# Reading a nanobody's interface with a DUF3168 protein, change by change

The target is a DUF3168 domain-containing protein from Streptosporangiaceae: MSHIADADPIPAAIAHLSADPELTAKLGGPGRVGAAHRPPYPRLRVRPAVGGTEDLRTHRVGVPLRLEALDSLERPVGEERLKRIIHLALAVLAALPEIPLEPGEPIITEVTSSGGGPVPEADGRLRWIGNALIAAHPG

The starting binder is a 116-residue nanobody: QLQLVESGGGLVQAGGSLRLSCTASGSFLAMGWFRQGPGKEREFVAVINVKSGSTYYVDSVKGRFTISRDNAKNTLYLQMNSLKSEDTAVYYCAATTPYDPEPVYWGKGTRVTVSS

Here is the predicted structure of the unmutated complex.
């Protein structure tokens, strides 16, 4: 039986981002996509943003995601690489509606996205922001 | 428990070829090869998306190394041609899983020595 909890696209988004070879190479290795803000860097942080929608009657969701390319304080890779990480990540997400479903993944019907540009952290590191809105329902 | 076991390392003359294998148990999302040369940090070599078969390589090995996978045997390969002394390293297989892609699972490594 389908539930709105089965519509959540975030785990699928993270899995597909984590499996993309070019994005993995620009991140400097596997295992660098998720919610964490910790070494190793660079890292792609993916979190839900405010303003999402949930239709409990139809089990459809609209999930705004904030993507952050995070840099090292000690050995920064720099703005150009962080920007490239975000552009690759947004391209991966934009392709999701066309990718065959894996078992347990929701059906992703639409992705819209935009870049947000550089934002400083409190310690002076730059991060690069991307935004995406993913429409999904249970598979 | 997930297990990655590399094999195929050895001593080879410059200009020669060698094929590494990584036999895996379990289901994986992405797999790749890394290497650590003497006195150096571990570096990225190549990665493959298990489902799509898409690949990406570090520039220094493009055109010389080929990563591939045999899904039926759950085995990852690295074909290394035109080997150079700077390819001397311990080569590690690495993988992430579909269930939780943040932890990285590593093999024990296999030594490759390229002599001049």
């Amino acid at each position: 039986m389908s539930h709105i909890a089965d519509a959540d696209p975030i785990p699928a988004a993270i899995a597909h981002l984590s499996a993309d070879p070019e994005l993995t190479a620009k991140l400097g290795g596997p295992g660098r996509v998720g919610a964490a803000h910790r070494p190793p860097y660079p890292r792609l942080r993916v979190r839900p943003a405010v303003g999402g929608t949930e239709d409990l009657r139809t089990h459809r969701v609209g999930v705004p995601l904030r993507l952050e390319a995070l840099d090292s304080l000690e050995r920064p890779v720099g703005e150009e690489r962080l920007k490239r990480i975000i552009h690759l990540a947004l391209a991966v997400l934009a392709a999701l509606p066309e990718i065959p479903l894996e078992p347990g993944e929701p059906i992703i019907t639409e992705v819209t996205s935009s870049g947000g540009g550089p934002v400083p952290e409190a310690d002076g590191r730059l991060r690069w922001i991307g935004n995406a809105l993913i429409a999904a329902h249970p598979g | 428990q997930l297990q990655l076991v590399e094999s195929g390392g050895g001593l080879v003359q410059a200009g020669g070829s060698l094929r590494l294998s990584c036999t895996a148990s379990g289901s994986f999302l992405a797999m790749g090869w890394f290497r650590q040369g003497p006195g150096k940090e571990r570096e990225f070599v190549a990665v493959i998306n298990v489902k799509s078969g898409s690949t990406y390589y570090v520039d220094s090995v493009k055109g010389r190394f080929t990563i591939s996978r045999d899904n039926a045997k759950n085995t990852l390969y690295l074909q290394m041609n035109s080997l150079k002394s700077e390819d001397t390293a311990v080569y590690y297989c690495a993988a992430t899983t579909p269930y939780d892609p943040e932890p990285v699972y590593w093999g024990k490594g296999t030594r490759v020595t390229v002599s001049s």

The site centres on a helical stretch of the target, including A15, S18, A19, P21 and A25, and the following loop around P30. Small side chains and prolines dominate, with the charged target residues R43, R75 and E102 also within the binder's reach.

Numbering runs sequentially along each chain and follows no antibody scheme. Residues belong to the binder unless identified as the target's, which matters because both chains have an E102. All structures and binding effects here are computed, not measured. Each variant is compared with the parent sequence, the best design up to that point.

## Y99→R

The predicted affinity with Y99→R exceeds that of the starting sequence. Neither tyrosine nor arginine makes a lasting target contact here, so the contacts do not explain the gain. R99 enters the parent sequence.

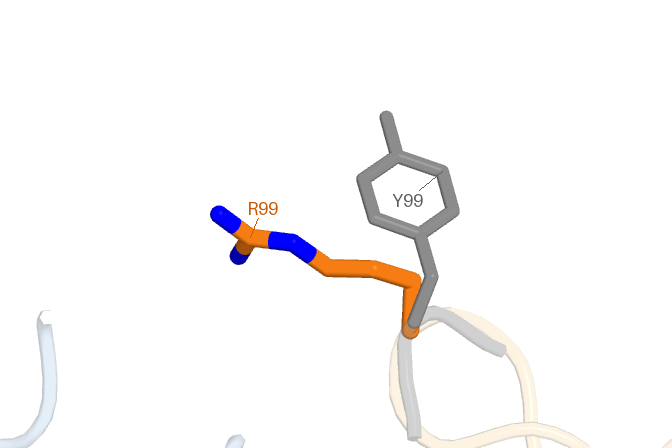
Y99→R, with the old side chain gray and the new one orange; target residues, blue in other close-ups, are too distant to be drawn. The close-ups each come from a single predicted structure, whose polar contacts are dashed; the description keeps to bonds found in a majority of the models.

## A30→V and S52→E

Modelling A30→V with S52→E suggests better binding. A30 grazes target S18 and A19, and the larger valine also brushes target P30. Position 52 has no steady partner before or after. Neither change can be credited alone, and both carry forward.

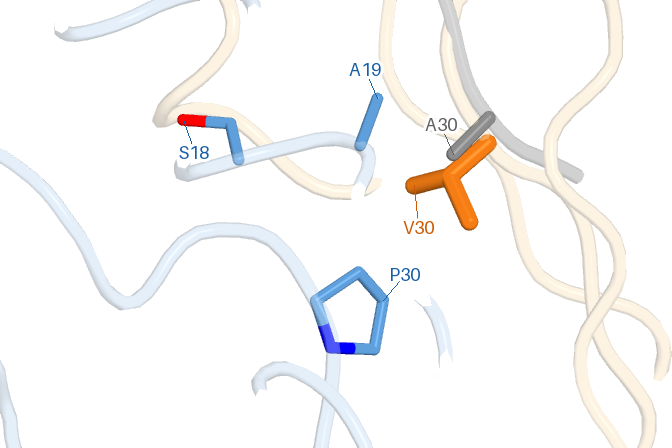
A30→V beside target S18, A19 and P30.

## V30→A, E52→T and P103→Y

Following V30→A, E52→T and P103→Y, the target is expected to be bound about as well as before. A30 rests against target A19, while positions 52 and 103 stay unengaged. Elsewhere, L29 and P101 trade target S18 for target A15 and I14 respectively, and binder E102 gains a hydrogen bond to the backbone of target A35. These shifts may cancel out. The parent sequence stands.

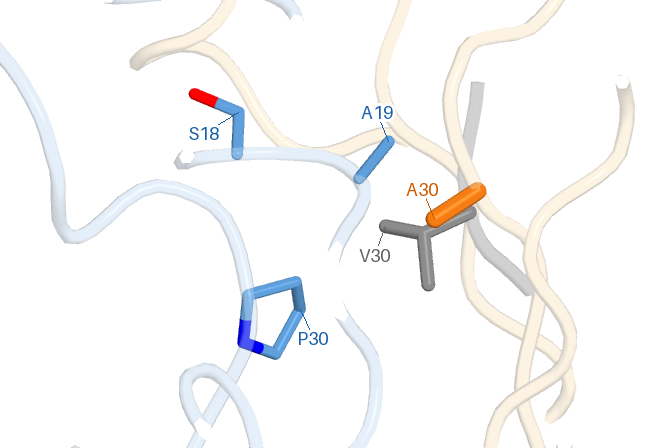
V30→A beside target S18, A19 and P30.

## V30→I, Y56→V and E102→W

Grafting V30→I, Y56→V and E102→W onto the parent sequence greatly loosens its predicted grip. No reliable bound arrangement emerges. In the parent, Y56 lies across target P21, E22 and A25, and binder E102 forms a salt bridge with target R43. Valine has less reach than tyrosine, and tryptophan lacks glutamate's charge. Either could hurt, as could the added bulk at 30. None is kept.

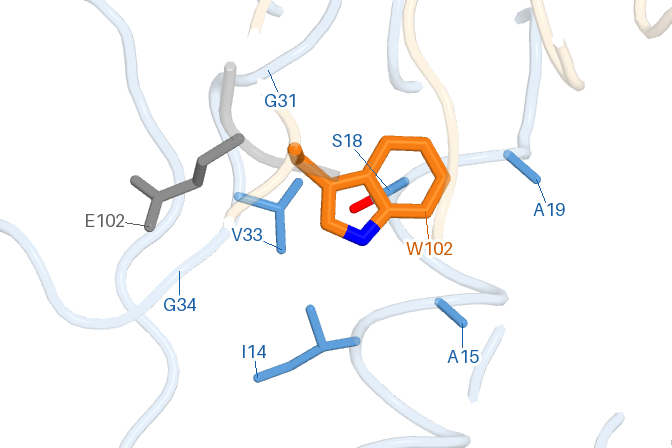
E102→W with target residues including S18, G31, V33 and G34.

## V104→M

For V104→M, the prediction is much weaker binding. V104 sits against target P30, whereas the methionine variant cannot be placed with confidence. This single change suggests that a compact, branched side chain fits the proline ring better than a long, flexible one. V104 stays.

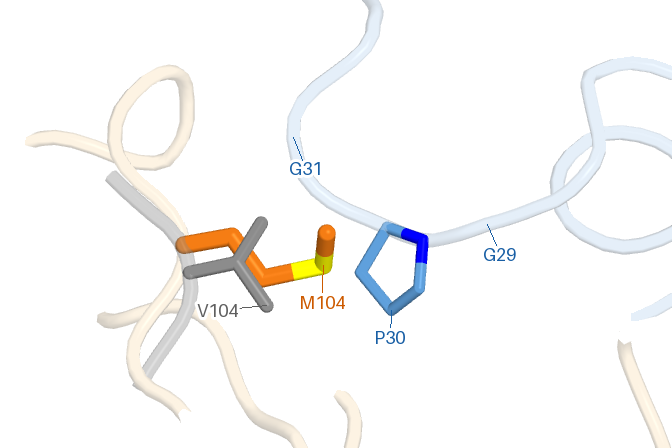
V104→M beside target G29, P30 and G31.

## V30→R, K51→A and R99→S

The computed affinity with V30→R, K51→A and R99→S falls far below the parent's, and the complex is uncertain. Arginine may crowd the space beside target S18 and A19, alanine cannot keep K51's salt bridge to target E102, and serine replaces the previously favorable R99. Their effects cannot be separated, and all are dropped.

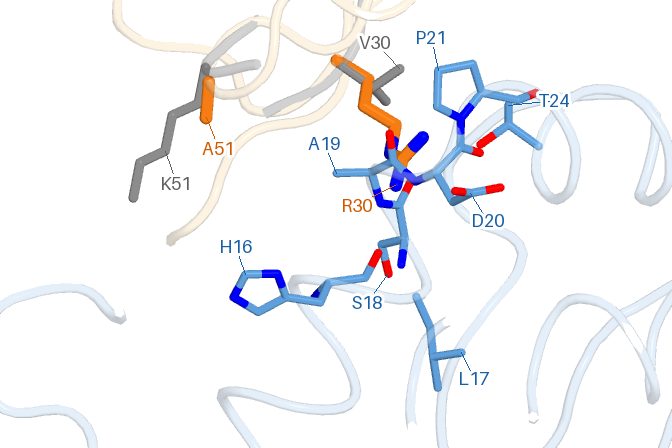
V30→R and K51→A laid onto the earlier design's pose, with target residues including H16, S18, A19 and P21.

## V47→W, Y56→N and V104→D

Modelling V47→W, Y56→N and V104→D suggests far poorer binding, with no dependable pose. In the parent, V47 and Y56 both touch target P21, and V104 touches target P30. Added bulk at 47, a lost ring at 56 or a charge against proline could each spoil this largely nonpolar packing. The variant is discarded.

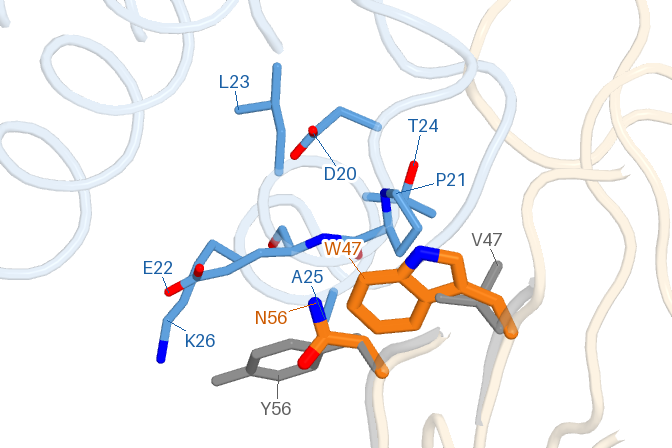
V47→W and Y56→N laid onto the earlier design's pose, near target P21, E22, T24 and A25.

## T96→L and E102→L

Following T96→L and E102→L, the target is expected to be bound less well. Position 96 swaps target P30 for target S18. Leucine at 102 loses the salt bridge to target R43 and only skims the surface, while L29 and P101 let go of target S18. The missing charge pair is a plausible cause, though it is not isolated. Neither change is retained.

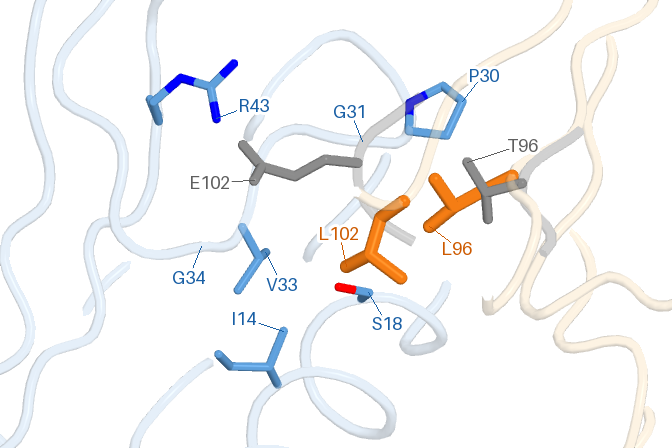
T96→L and E102→L with target residues including S18, P30, V33 and R43.

## L29→W and N49→V

Introducing L29→W and N49→V sharply weakens the modelled hold on the target, leaving the binder's placement unresolved. The parent's L29 lies against target S18 and A19, and N49 hydrogen-bonds to the backbone of target A19. A valine side chain cannot make that bond, and tryptophan may be too bulky beside the helix. Both are set aside.

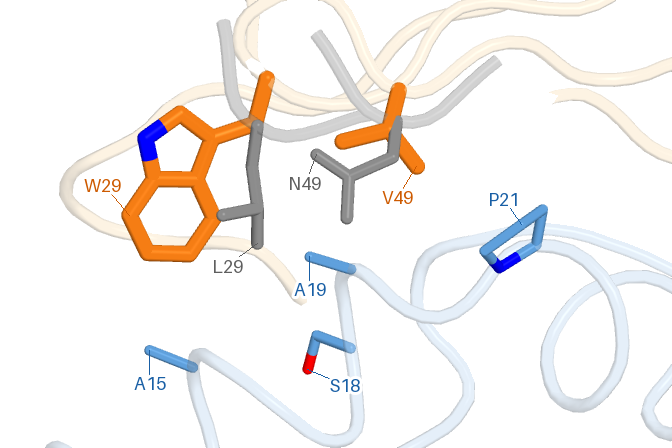
L29→W and N49→V beside target A15, S18, A19 and P21.

## V104→Y

For V104→Y, the computed verdict is far weaker binding. Tyrosine keeps contact with target P30 and adds target G31. V30, V47 and A94 also gain packing, while L29 loses target S18. Extra contacts need not mean a better fit, and the large ring may force the interface to settle differently. Valine remains.

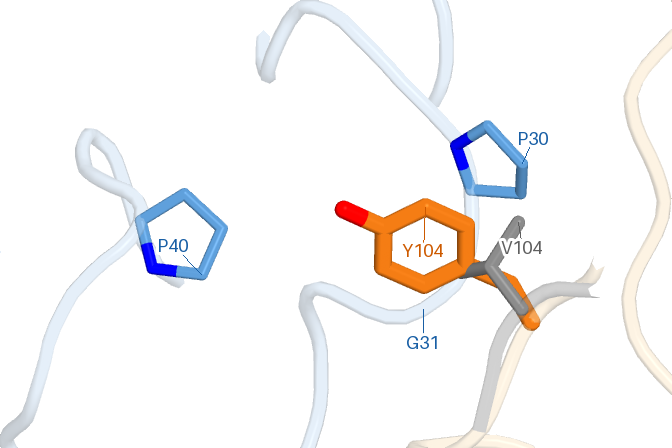
V104→Y beside target P30, G31 and P40.

## V30→A, T96→I and P103→Y

The predicted affinity with V30→A, T96→I and P103→Y surpasses the parent's. Isoleucine keeps threonine's branched shape and its contact with target P30, but is nonpolar and also reaches target S18. A30 touches lightly, and Y103 has no steady partner.

Elsewhere, binder E102 gains a hydrogen bond to the backbone of target A36, V47 reaches target T24, L29 moves from target S18 and A19 to A15, and P101 loses target S18. The earlier neutral variant also carried A30 and Y103, which points toward I96, although that comparison differs at position 52 too. All three changes join the parent sequence.

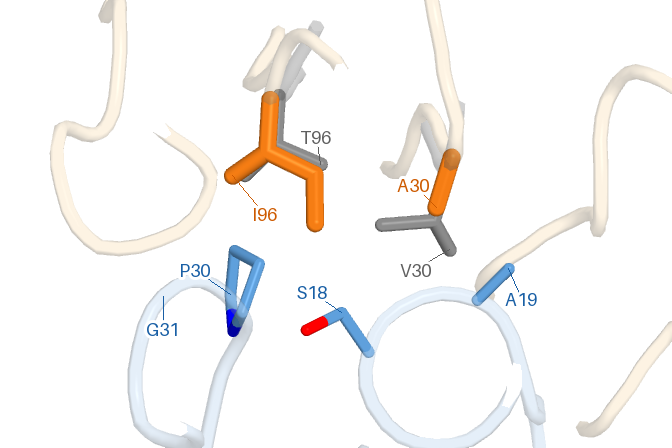
T96→I and V30→A beside target S18, A19, P30 and G31.

## S54→Y, I96→N and V104→Y

Modelling S54→Y, I96→N and V104→Y suggests much poorer binding and yields no trustworthy complex. S54 only grazes target P21 in the parent, but I96 and V104 both press on target P30. One turns polar and the other bulky. V104→Y was already damaging alone and may suffice to explain the loss. Nothing carries forward.

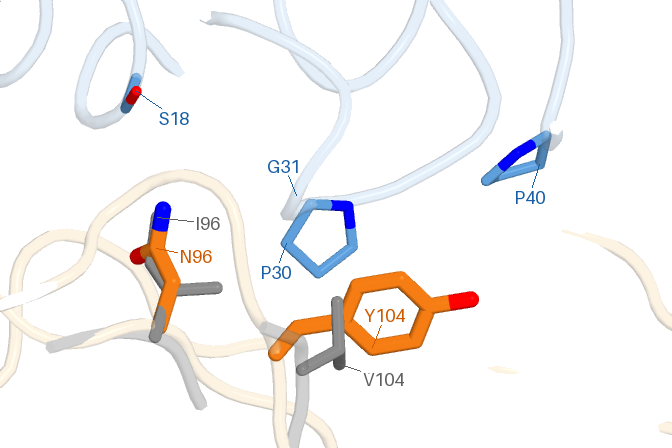
V104→Y and I96→N beside target S18, P30, G31 and P40.

## A30→I, R99→Y and Y103→P

Following A30→I, R99→Y and Y103→P, the target is predicted to be held less well. I30 settles against target A19 and T24, and L29 regains target S18 and A19. However, N49 loses packing with target A19, and binder E102 loses target V33 and its hydrogen bond to target A36. Positions 99 and 103 remain unengaged, though undoing Y99→R may contribute. The parent is retained.

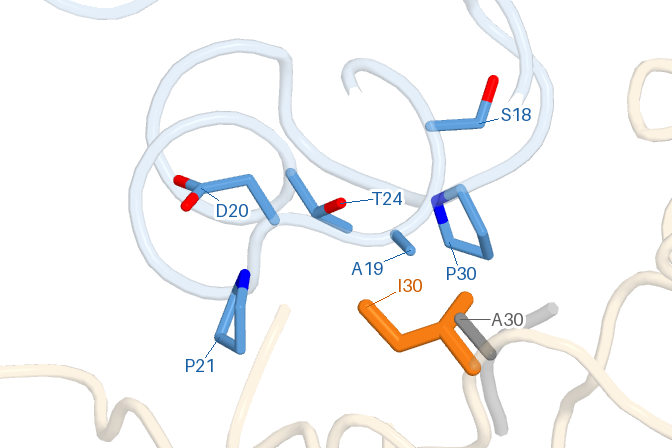
A30→I with target residues including S18, A19, T24 and P30.

## Y56→R

Grafting Y56→R onto the parent sequence leaves its predicted grip about the same. Arginine covers target P21, E22 and A25 just as tyrosine does, so its long carbon chain probably substitutes for the ring. With no gain, Y56 stays.

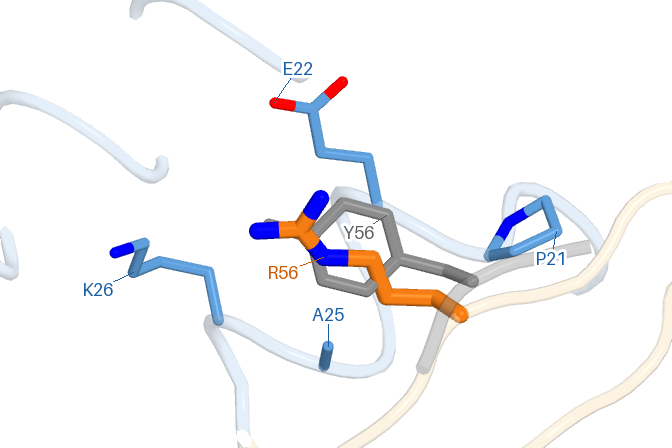
Y56→R beside target P21, E22, A25 and K26.

## Y56→F and V104→A

For Y56→F with V104→A, binding is predicted to weaken greatly. F56 keeps target A25 but shifts from target P21 and E22 to T24, G28 and G29. A104 loses target P30, presumably because it is too short. Either change could be responsible, and neither is adopted.

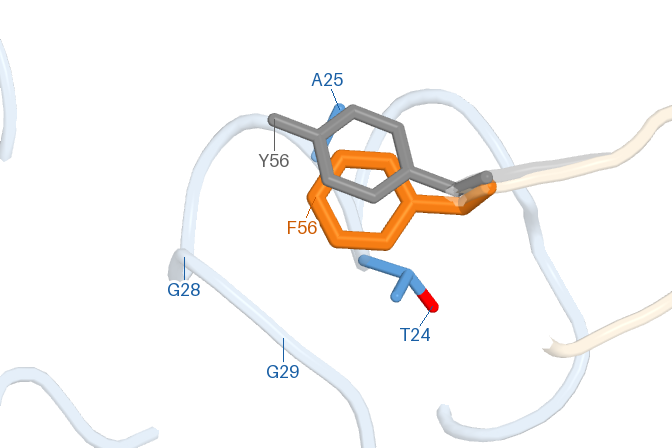
Y56→F, with the old binder laid onto the new pose, beside target T24, A25, G28 and G29.

## L29→P

The computed affinity with L29→P trails the parent's. Leucine rests on target A15, whereas proline only brushes target A19. I96 also loses target P30, although A30 gains packing and K51 gains a hydrogen bond. Proline's constrained backbone may reshape the binder's loop. L29 is kept.

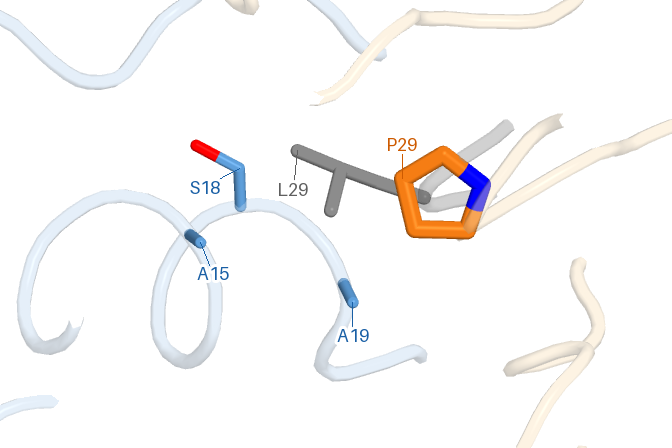
L29→P beside target A15, S18 and A19.

## K51→A and E52→T

Modelling K51→A with E52→T suggests essentially unchanged binding. K51's salt bridge to target E102 disappears, as do E52's faint contacts with target H16 and I99. The bridge seems dispensable in this pairing, perhaps because water solvates the separated charges well. The parent remains as it is.

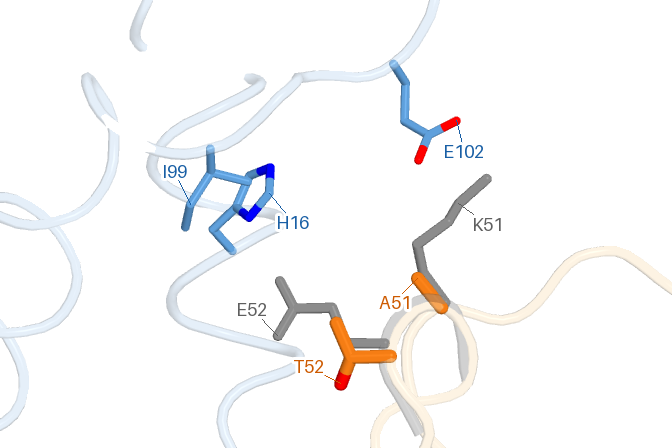
K51→A and E52→T beside target H16, I99 and E102.

## L29→N, N49→W and E52→F

Following L29→N, N49→W and E52→F, the target is expected to be bound far less well. N29 replaces packing on target A15 with a hydrogen bond to its backbone, and F52 meets target H16. W49 spreads over target H16, A19, D20 and P21 but loses the hydrogen bond to target A19. That loss may matter, although both variants that replace N49 also replace L29. These changes are dropped.

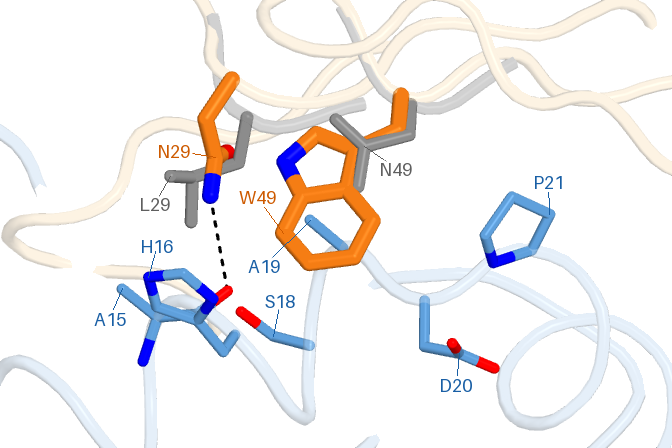
N49→W and L29→N with target residues including A15, H16, A19 and P21.

## The resulting design

The best design overall is: QLQLVESGGGLVQAGGSLRLSCTASGSFLAMGWFRQGPGKEREFVAVINVKEGSTYYVDSVKGRFTISRDNAKNTLYLQMNSLKSEDTAVYYCAAITPRDPEYVYWGKGTRVTVSS

It differs from the start by S52→E, T96→I, Y99→R and P103→Y, with position 30 back at alanine. Its predicted binding is far better than the start's, and its interface is modelled with confidence. Of the new residues, only I96 packs firmly against the target, so direct contacts explain the gain only in part.

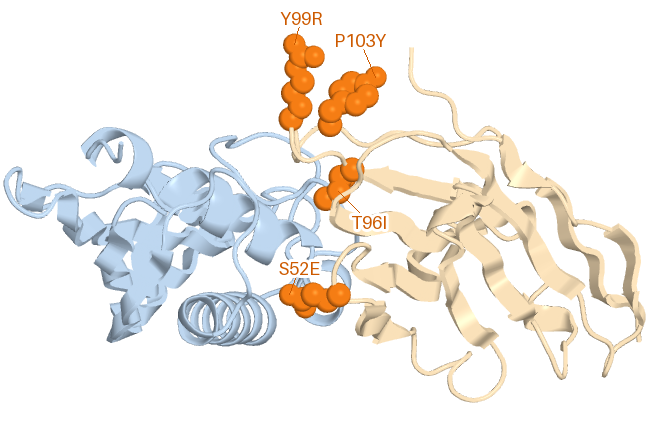
The whole final complex, with the target pale blue, the binder pale orange and side chains that differ from the start as orange spheres.

## What this target wants from a binder

The predictions favor closely fitted nonpolar packing around target P30, supplied by F34, I96 and V104. The evidence is clearest at 104, where methionine and tyrosine each fare far worse than valine.

Along the helical stretch, the favored design places L29 on target A15, V47 on target P21 and T24, and F44 on target A25. Position 56 appears to need a side chain long enough to span target P21 to A25, and either tyrosine or arginine serves.

The predictions also favor keeping N49 for its bond to the target backbone and binder E102 for its salt bridge to target R43, though neither is tested alone. R99 is favored without a clear contact, while positions 51 and 52 look more tolerant.

They argue against bulk at 104 and proline at 29. More tentatively, since the changes come in combination, they disfavor large residues at 30 or 47, asparagine at 96, and alanine or aspartate at 104.